Biochemist: The target is a sulfotransferase family protein, with this sequence: MTQHDGKIFGIGFYKTGTTTLYDALRILGYHTVNGDKLGSYPGADDGATLLRRIQAGDYRLPTFDMFEAFTDNPYFSIWRQIYDQFPDARYILTVRDERRWIDSCEKFFRNRRMRPMREWMFGEHANPASSPEARQAWLDAYRAHNAAVRAFFAARGAQYFELDPTTEGSWDRLCTFLGAPLPDLPWPHANPTRRDQPWRPAWRRLKRGLGLERRDPGDRDEE

The starting minibinder is: MNREEYIKLRDRILEIARKVAKSPSEAQKIADLGSEAVSKWMKGGMSVEEALEKFKRKLLEVMSR

Predicted starting complex, target first:
């Protein structure tokens, strides 16, 4: 792996398997942050502080000194300014079938607490399930984001990788891109409660016992 | 936390999960939840060793073992 001891940026939009990529990168041994968990780390900005930095044109986020790999918002929304800072980094665009993607967004965000970054990105359309116009705004943003990333990295293929984390062979493809050894572990899957599995009752008991159960009616245990 | 420390922590969480899991897939899912919980507790000031012990204890309480 020549000249790649820099960072890894997952720049896929919300709900494109960013949690799966987060888990995969941790399994491979990269110190990884997911944007949804920023408040869990001392020295990381909370959502309001993060937004103020971005609005002021300050894209030098504290987490860049704390982690090797990054997934979810804000890292996908400011990907171009990240590239200006880390032109030698590796970039992974997670993608998903567009219909399944928007359906997942509607389910996930329908009752979620508003976050500063999402409100800033979408304004009145920040709940994609609230109206046909909101759904369309999310589709337009998704298409525009993916098109811009693909166009930018078209001449930069060696540092760019596009991944649908729901497809078979994701370990082989990701490890080939990163030059990492294939782990002797199964590819991580999204939230298992989205499937009818025999151990689901134990899963909920475990989440509760660990203090990870959501208490806000808008927070779902599923992704 | 540097990369070597992170890998050791990740491995320790997975090892704990494997002791109660019925399959490799279940072990990985338990370890994923354990990583989230440990990170939360450490942000709250808990040491790595305290967080791992808490994870182990809570896991045993829930799994009735």
């Amino acid at each position: 792996m020549t000249q790649h001891d820099g960072k890894i940026f997952g720049i896929g939009f919300y709900k494109t398997g960013t949690t799966t990529l987060y888990d995969a990168l941790r399994i491979l041994g990269y110190h990884t942050v997911n944007g949804d968990k920023l408040g869990s780390y001392p020295g990381a900005d909370d959502g309001a502080t993060l937004l103020r930095r971005i609005q002021a044109g300050d894209y030098r986020l504290p987490t860049f000194d704390m982690f090797e790999a990054f997934t979810d918002n804000p890292y996908f929304s400011i990907w171009r300014q990240i590239y200006d800072q880390f032109p030698d980094a590796r970039y992974i665009l997670t993608v998903r079938d567009e219909r399944r993607w928007i359906d997942s967004c509607e389910k996930f965000f329908r009752n979620r607490r508003m976050r500063p970054m999402r409100e800033w990105m979408f304004g009145e359309h920040a709940n994609p399930a609230s109206s046909p116009e909101a759904r369309q705004a999310w589709l337009d943003a998704y298409r525009a984001h993916n098109a811009a990333v693909r166009a930018f990295f078209a001449a930069r293929g060696a540092q760019y990788f596009e991944l649908d984390p729901t497809t078979e062979g994701s370990w082989d493809r990701l490890c080939t891109f990163l030059g990492a050894p294939l782990p002797d572990l199964p590819w991580p899957h999204a939230n298992p409660t989205r499937r009818d599995q025999p151990w689901r009752p134990a899963w909920r008991r475990l989440k509760r016992g660990l203090g990870l159960e959501r208490r806000d009616p808008g927070d779902r245990d599923e992704e | 936390m540097n990369r070597e420390e992170y890998i050791k922590l990740r491995d320790r969480i997975l090892e704990i999960a494997r002791k109660v899991a019925k399959s490799p897939s279940e072990a990985q899912k338990i370890a994923d939840l354990g990583s989230e919980a440990v990170s939360k507790w450490m942000k709250g000031g808990m040491s790595v060793e305290e967080a791992l012990e808490k994870f182990k204890r809570k896991l045993l309480e829930v799994m009735s073992r």

Structural biologist: All structures and outcomes here are computed, not measured by experiment.

Biochemist: Would S25Q and K43D, both in helix 2, strengthen the binder's grip?

Structural biologist: Yes, predicted binding strengthens, and both carry forward. The starting design cannot be placed reliably, whereas now Asp43 rests against the target's Pro42 and Gln25 grazes its Pro186. Those modest contacts hardly explain the gain.

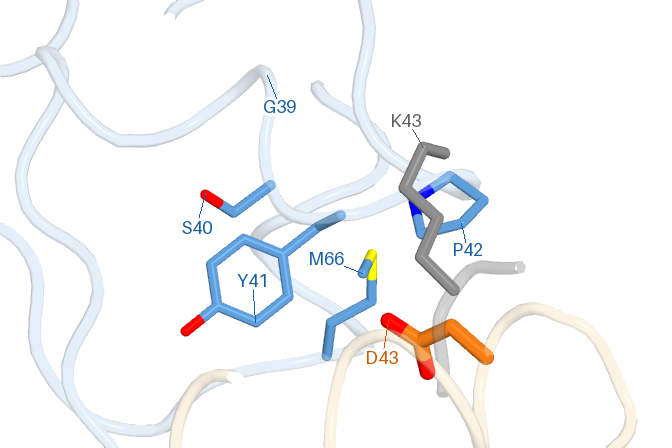
K43D near the target's Tyr41 and Pro42, with the old side chain gray, the new one orange and target residues blue. The close-ups each come from a single predicted structure, whose polar contacts are dashed; only those that persist from model to model count as bonds in the text.

Biochemist: If we introduced R3K in helix 1 and F55L in helix 3, should we expect improvement?

Structural biologist: No, expect a decline. Arg3 hydrogen-bonds to the target's Leu28 backbone and lies against its Tyr30 and Glu68, while Phe55 meets its Leu210. With both replaced, the binder's placement becomes uncertain.

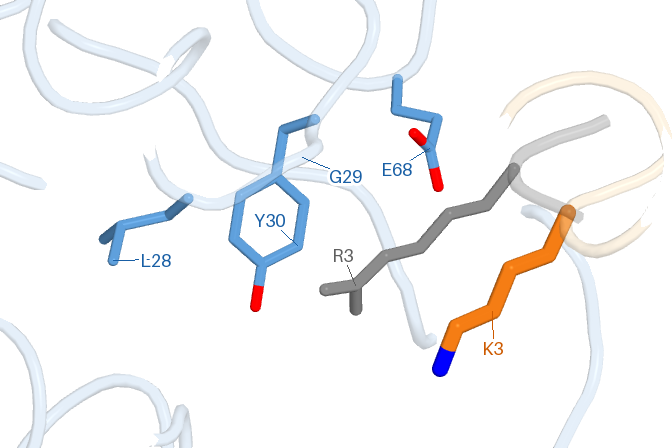
R3K, overlaid on the earlier pose, near the target's Leu28, Tyr30 and Glu68.

Biochemist: Claim: R3K alone binds better than the best design so far. Agree or disagree?

Structural biologist: Disagree; it is predicted to bind worse, again without a reliable placement. Lysine keeps the charge, so this pose probably depends on arginine's broader, hydrogen-bonding tip.

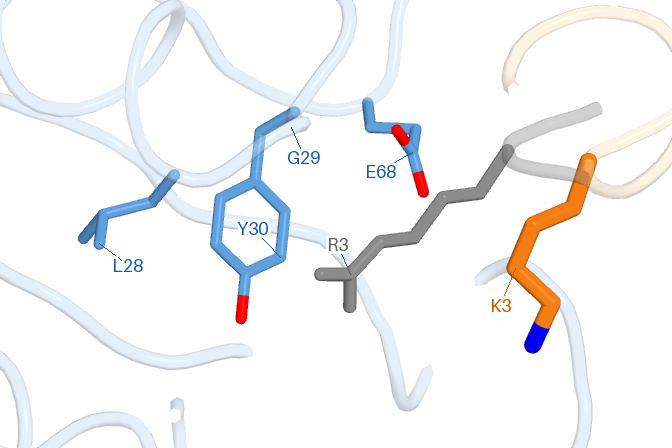
R3K alone, overlaid on the earlier pose, beside the target's Leu28 and Glu68.

Biochemist: Do I7W in helix 1 and K29Y in helix 2 enhance binding?

Structural biologist: Yes, greatly, by prediction, and both stay. Ile7 touches the target's Gly29; after the binder shifts, Trp7 lies against its His31 and Phe67 and hydrogen-bonds to its Met66 backbone. Tyr29, like the lysine, meets the target's Trp203, and binder Tyr6 moves onto target Tyr41. Broad rings plausibly suit these aromatic surfaces, though neither change is isolated.

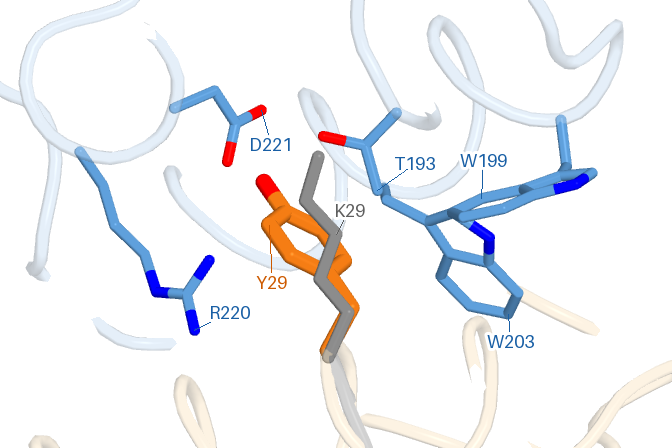
K29Y near the target's Trp199 and Trp203, with the old binder overlaid on the new pose.

Biochemist: Tell me whether E36Y with D43N, in helix 2, gains or loses affinity.

Structural biologist: It loses much predicted affinity. Tyr36 keeps the glutamate's contact with the target's Leu212 and adds its Ser40. But Asn43 only skims the target's Pro42 and Gly43, lacking the aspartate's backbone hydrogen bond, and binder Arg3 loses a salt bridge to target Glu68. Those losses may outweigh the added contact.

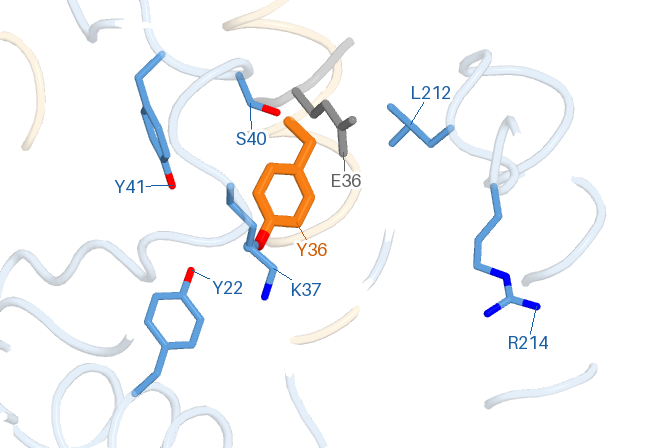
E36Y beside the target's Ser40 and Leu212.

Biochemist: Could R3E in helix 1 and Q28D in helix 2 cost the binder some grip?

Structural biologist: Yes, the modelled grip loosens. Asp28 turns a hydrogen bond with the target's Arg26 into a salt bridge. Glu3, however, keeps only the target's Met66, giving up arginine's bonds to His31 and Glu68. An acid near that glutamate may be the larger cost.

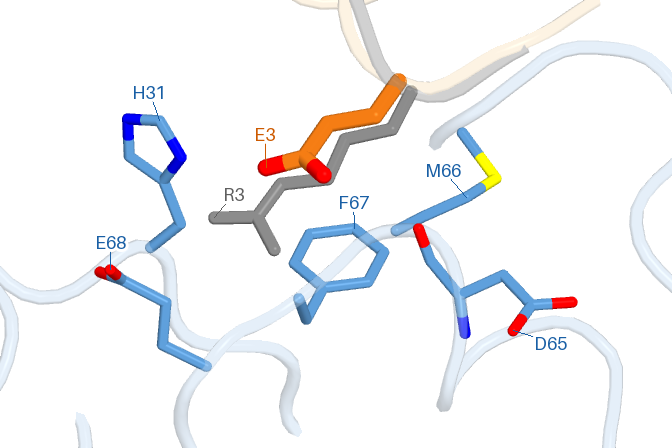
R3E near the target's His31, Met66 and Glu68.

Biochemist: Would Y29W, D32Y and M42V, all in helix 2, strengthen the grip?

Structural biologist: No, the predicted grip weakens sharply, and the pose shifts. Trp29 still meets the target's Trp203. Tyr32 reaches its Asp23, Arg26 and Ile27 but sacrifices the aspartate's salt bridge to Arg26, and the shorter Val42 loses methionine's contact with target Pro42. Either loss could matter.

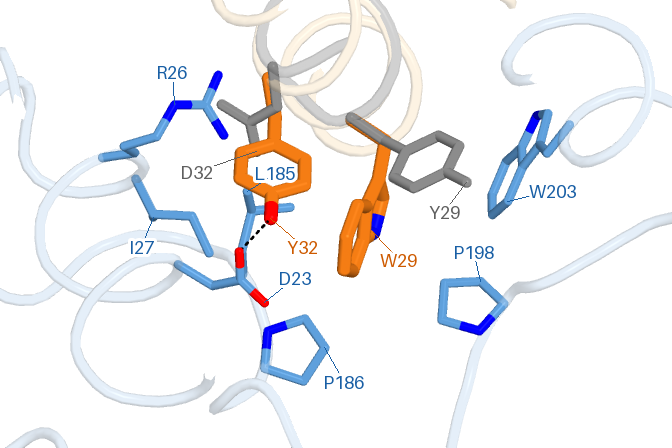
Y29W and D32Y near the target's Asp23, Arg26 and Trp203, with the old binder overlaid on the new pose.

Biochemist: If we introduced Y6L in helix 1 and R65Y at the C-terminus, should we expect improvement?

Structural biologist: No, expect a steep decline. Tyr6 nestles among the target's Tyr41, Pro42, Met66 and Phe67, whereas leucine only brushes Met66 as the binder shifts. Tyr65 finds the target's Arg205, where the arginine has no stable partner, but that apparently cannot compensate.

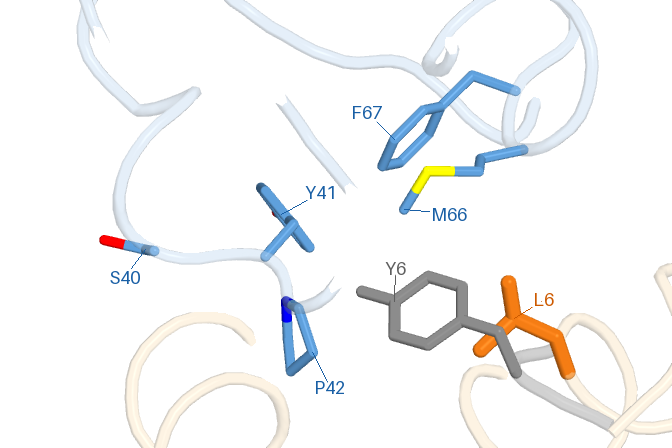
Y6L among the target's Tyr41, Pro42, Met66 and Phe67.

Biochemist: Claim: Y6R with A37V, in helices 1 and 2, binds better than the best design so far. Agree?

Structural biologist: Disagree; it is predicted to bind far worse. Val37 retains alanine's contacts with the target's Leu210 and Leu212. In a shifted pose, Arg6 leaves tyrosine's niche for the target's Glu68 and Gly29 backbone. A salt bridge seems a poor substitute for that ring's packing.

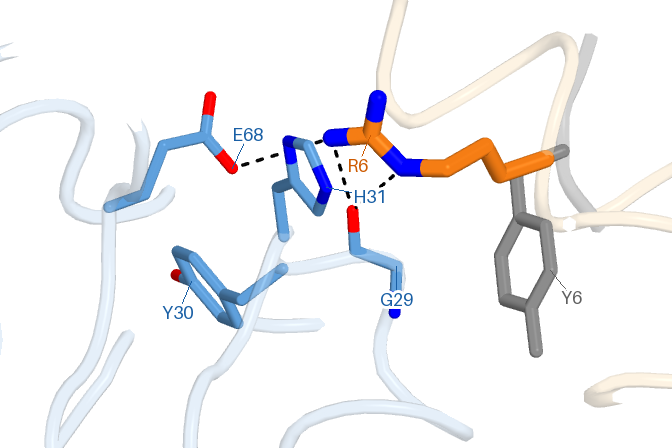
Y6R near the target's Gly29 and Glu68, with the old binder overlaid on the new pose.

Biochemist: Do E36L and S39D in helix 2, plus L59V in helix 3, enhance binding?

Structural biologist: No, predicted binding drops heavily, with no dependable placement. Beforehand, Glu36 touches the target's Leu212, Ser39 hydrogen-bonds to its Ser40 and Tyr41 backbone, and Leu59 meets its Trp203 and Leu206. Aspartate may fit serine's spot poorly, and valine may fall short.

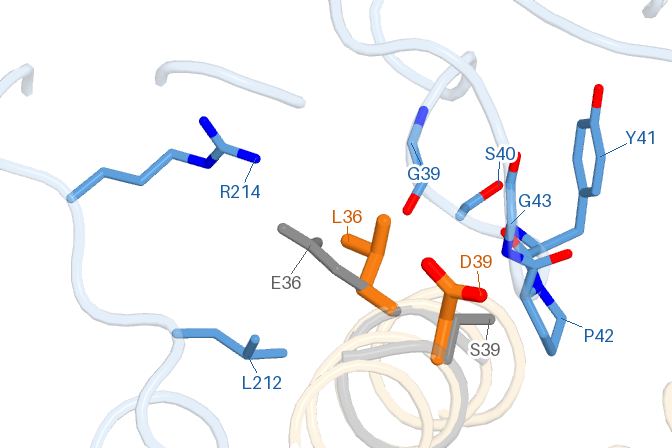
S39D and E36L, overlaid on the earlier pose, near the target's Ser40, Tyr41 and Leu212.

Biochemist: Tell me whether A37L and M42F in helix 2, with V62A in helix 3, gain or lose affinity.

Structural biologist: They lose a great deal of predicted affinity, and the pose becomes uncertain. Ala37 sits against the target's Leu210 and Leu212, Met42 against its Pro42, and Val62 against its Ala202, Arg205 and Leu206. The larger side chains may crowd, while alanine may leave a gap.

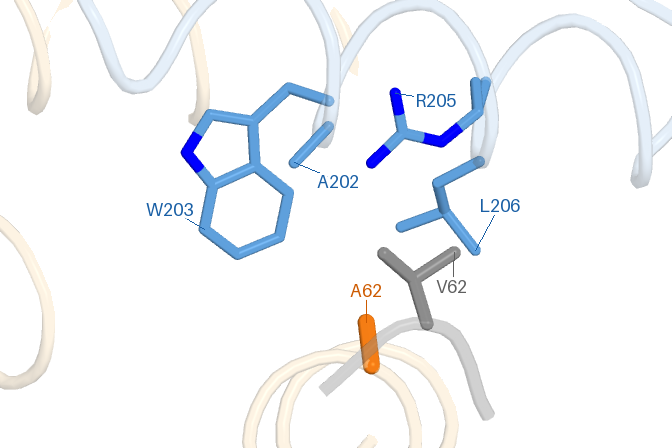
V62A near the target's Ala202, Arg205 and Leu206.

Biochemist: Could Y6F in helix 1 and L59I in helix 3 cost some grip?

Structural biologist: Yes, the modelled grip loosens considerably. Of tyrosine's target partners, Phe6 retains only Met66, and Ile59 keeps the target's Leu206 but loses its Trp203. Even a missing hydroxyl or relocated branch may upset the fit.

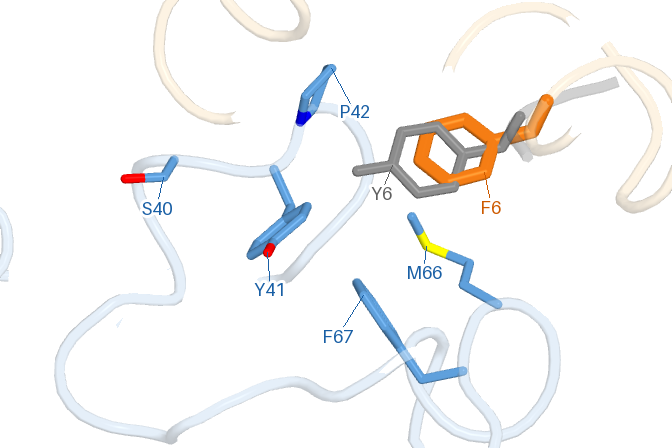
Y6F beside the target's Tyr41, Pro42 and Met66.

Biochemist: Would E26R in helix 2 strengthen the grip?

Structural biologist: Yes, predicted binding strengthens, so it stays. Glu26 touches the target's Trp199 and hydrogen-bonds to its Trp203. The arginine still meets Trp203 and forms a salt bridge with target Asp184, a plausible source of the gain. The binder also shifts, letting its Tyr6 hydrogen-bond to target His31.

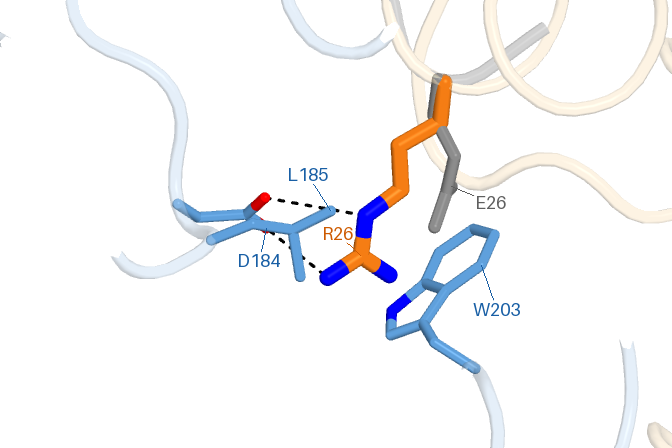
E26R near the target's Asp184 and Trp203, with the old binder overlaid on the new pose.

Biochemist: If we introduced N2T, just before helix 1, with Y6F, should we expect improvement?

Structural biologist: No, expect a large decline and no trustworthy pose. Asn2 has no lasting target contact, while phenylalanine lacks the hydroxyl that Tyr6 can offer the target's His31. That points to Y6F, although it is not isolated.

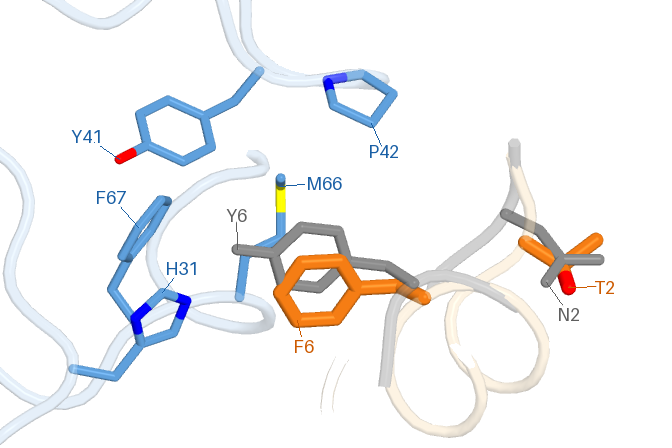
Y6F and N2T, overlaid on the earlier pose, near the target's His31 and Tyr41.

Biochemist: Claim: Y29R with M63F, in helices 2 and 3, beats the best design so far. Agree?

Structural biologist: Disagree; it is predicted to bind worse. Arg29 forms a salt bridge with the target's Asp23 and keeps Trp203, but drops tyrosine's contacts with its Arg26, Ile27 and Leu185. Phe63 reaches the target's Trp199 and Ala202, where methionine has no steady hold. The pose shifts and binder Tyr6 loses its hydrogen bond, perhaps offsetting those gains.

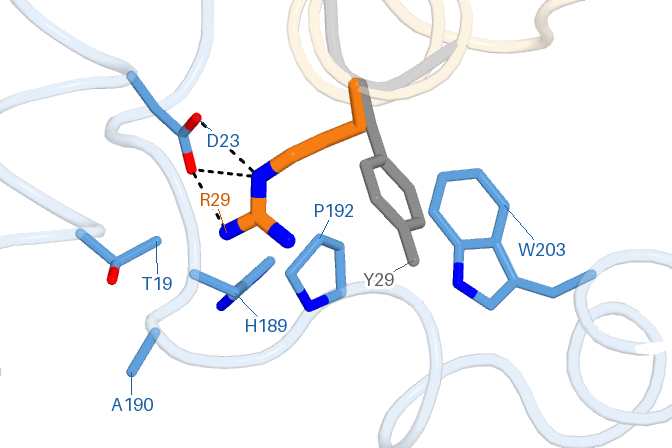
Y29R near the target's Asp23, Pro192 and Trp203, with the old binder overlaid on the new pose.

Biochemist: Do R3K, E36K and K58I, one in each helix, enhance binding?

Structural biologist: Yes, predicted binding improves, and all are kept. As the binder shifts, position 3 moves from the target's Asp65 to its Met66. Glu36 pairs with the target's Arg26 and Lys37; Lys36 instead pairs with Asp219, still touching Leu212. Ile58 adds the target's Gly209 to lysine's Leu210 contact, offering a more hydrophobic surface. No single change can be credited, and R3K, unfavorable earlier, may depend on context.

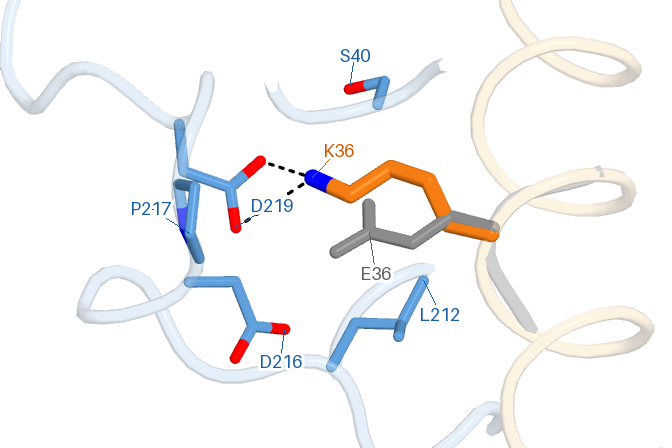
E36K near the target's Leu212 and Asp219, with the old binder overlaid on the new pose.

Biochemist: Which design is best overall?

Structural biologist: That last variant, with a confidently modelled interface and far better predicted binding than the start: MNKEEYWKLRDRILEIARKVAKSPQRAQYIADLGSKAVSKWMDGGMSVEEALEKFKRILLEVMSR

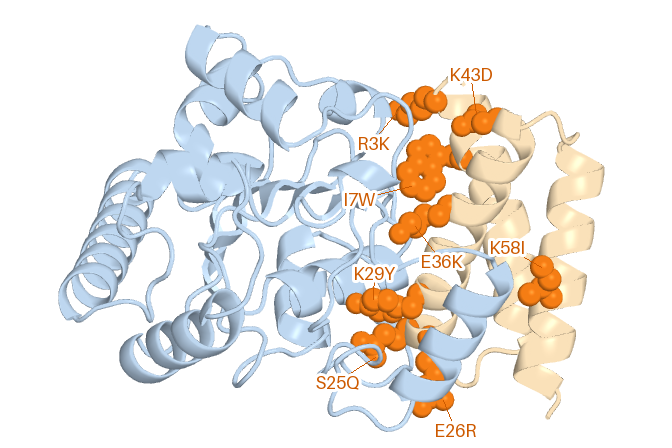
The whole final complex, with the target pale blue, the binder pale orange and side chains that differ from the start as orange spheres.

Biochemist: What does this target want from a binder?

Structural biologist: The predictions favor aromatic anchors: binder Tyr6 against the target's Tyr41, Pro42 and Met66, Trp7 against its His31 and Phe67, and Tyr29 between its Asp23, Pro192 and Trp199. They also favor a hydrophobic face of binder Ile30, Leu33, Ala37, Trp41, Phe55, Ile58, Leu59, Val62 and Met63 along the target's stretch from Trp199 to Leu212.

Around these, binder Asp32 pairs with target Arg26, and binder Lys36 with target Asp219. Arginine is preferred to glutamate at binder position 26, though it finally rests on the target's Trp199 rather than Asp184.

The predictions argue against replacing Tyr6, removing Asp32's charge, or reshaping positions 37, 59 and 62, although those changes all come in combinations. A new salt bridge alone is no guarantee, especially when it costs an aromatic ring's packing.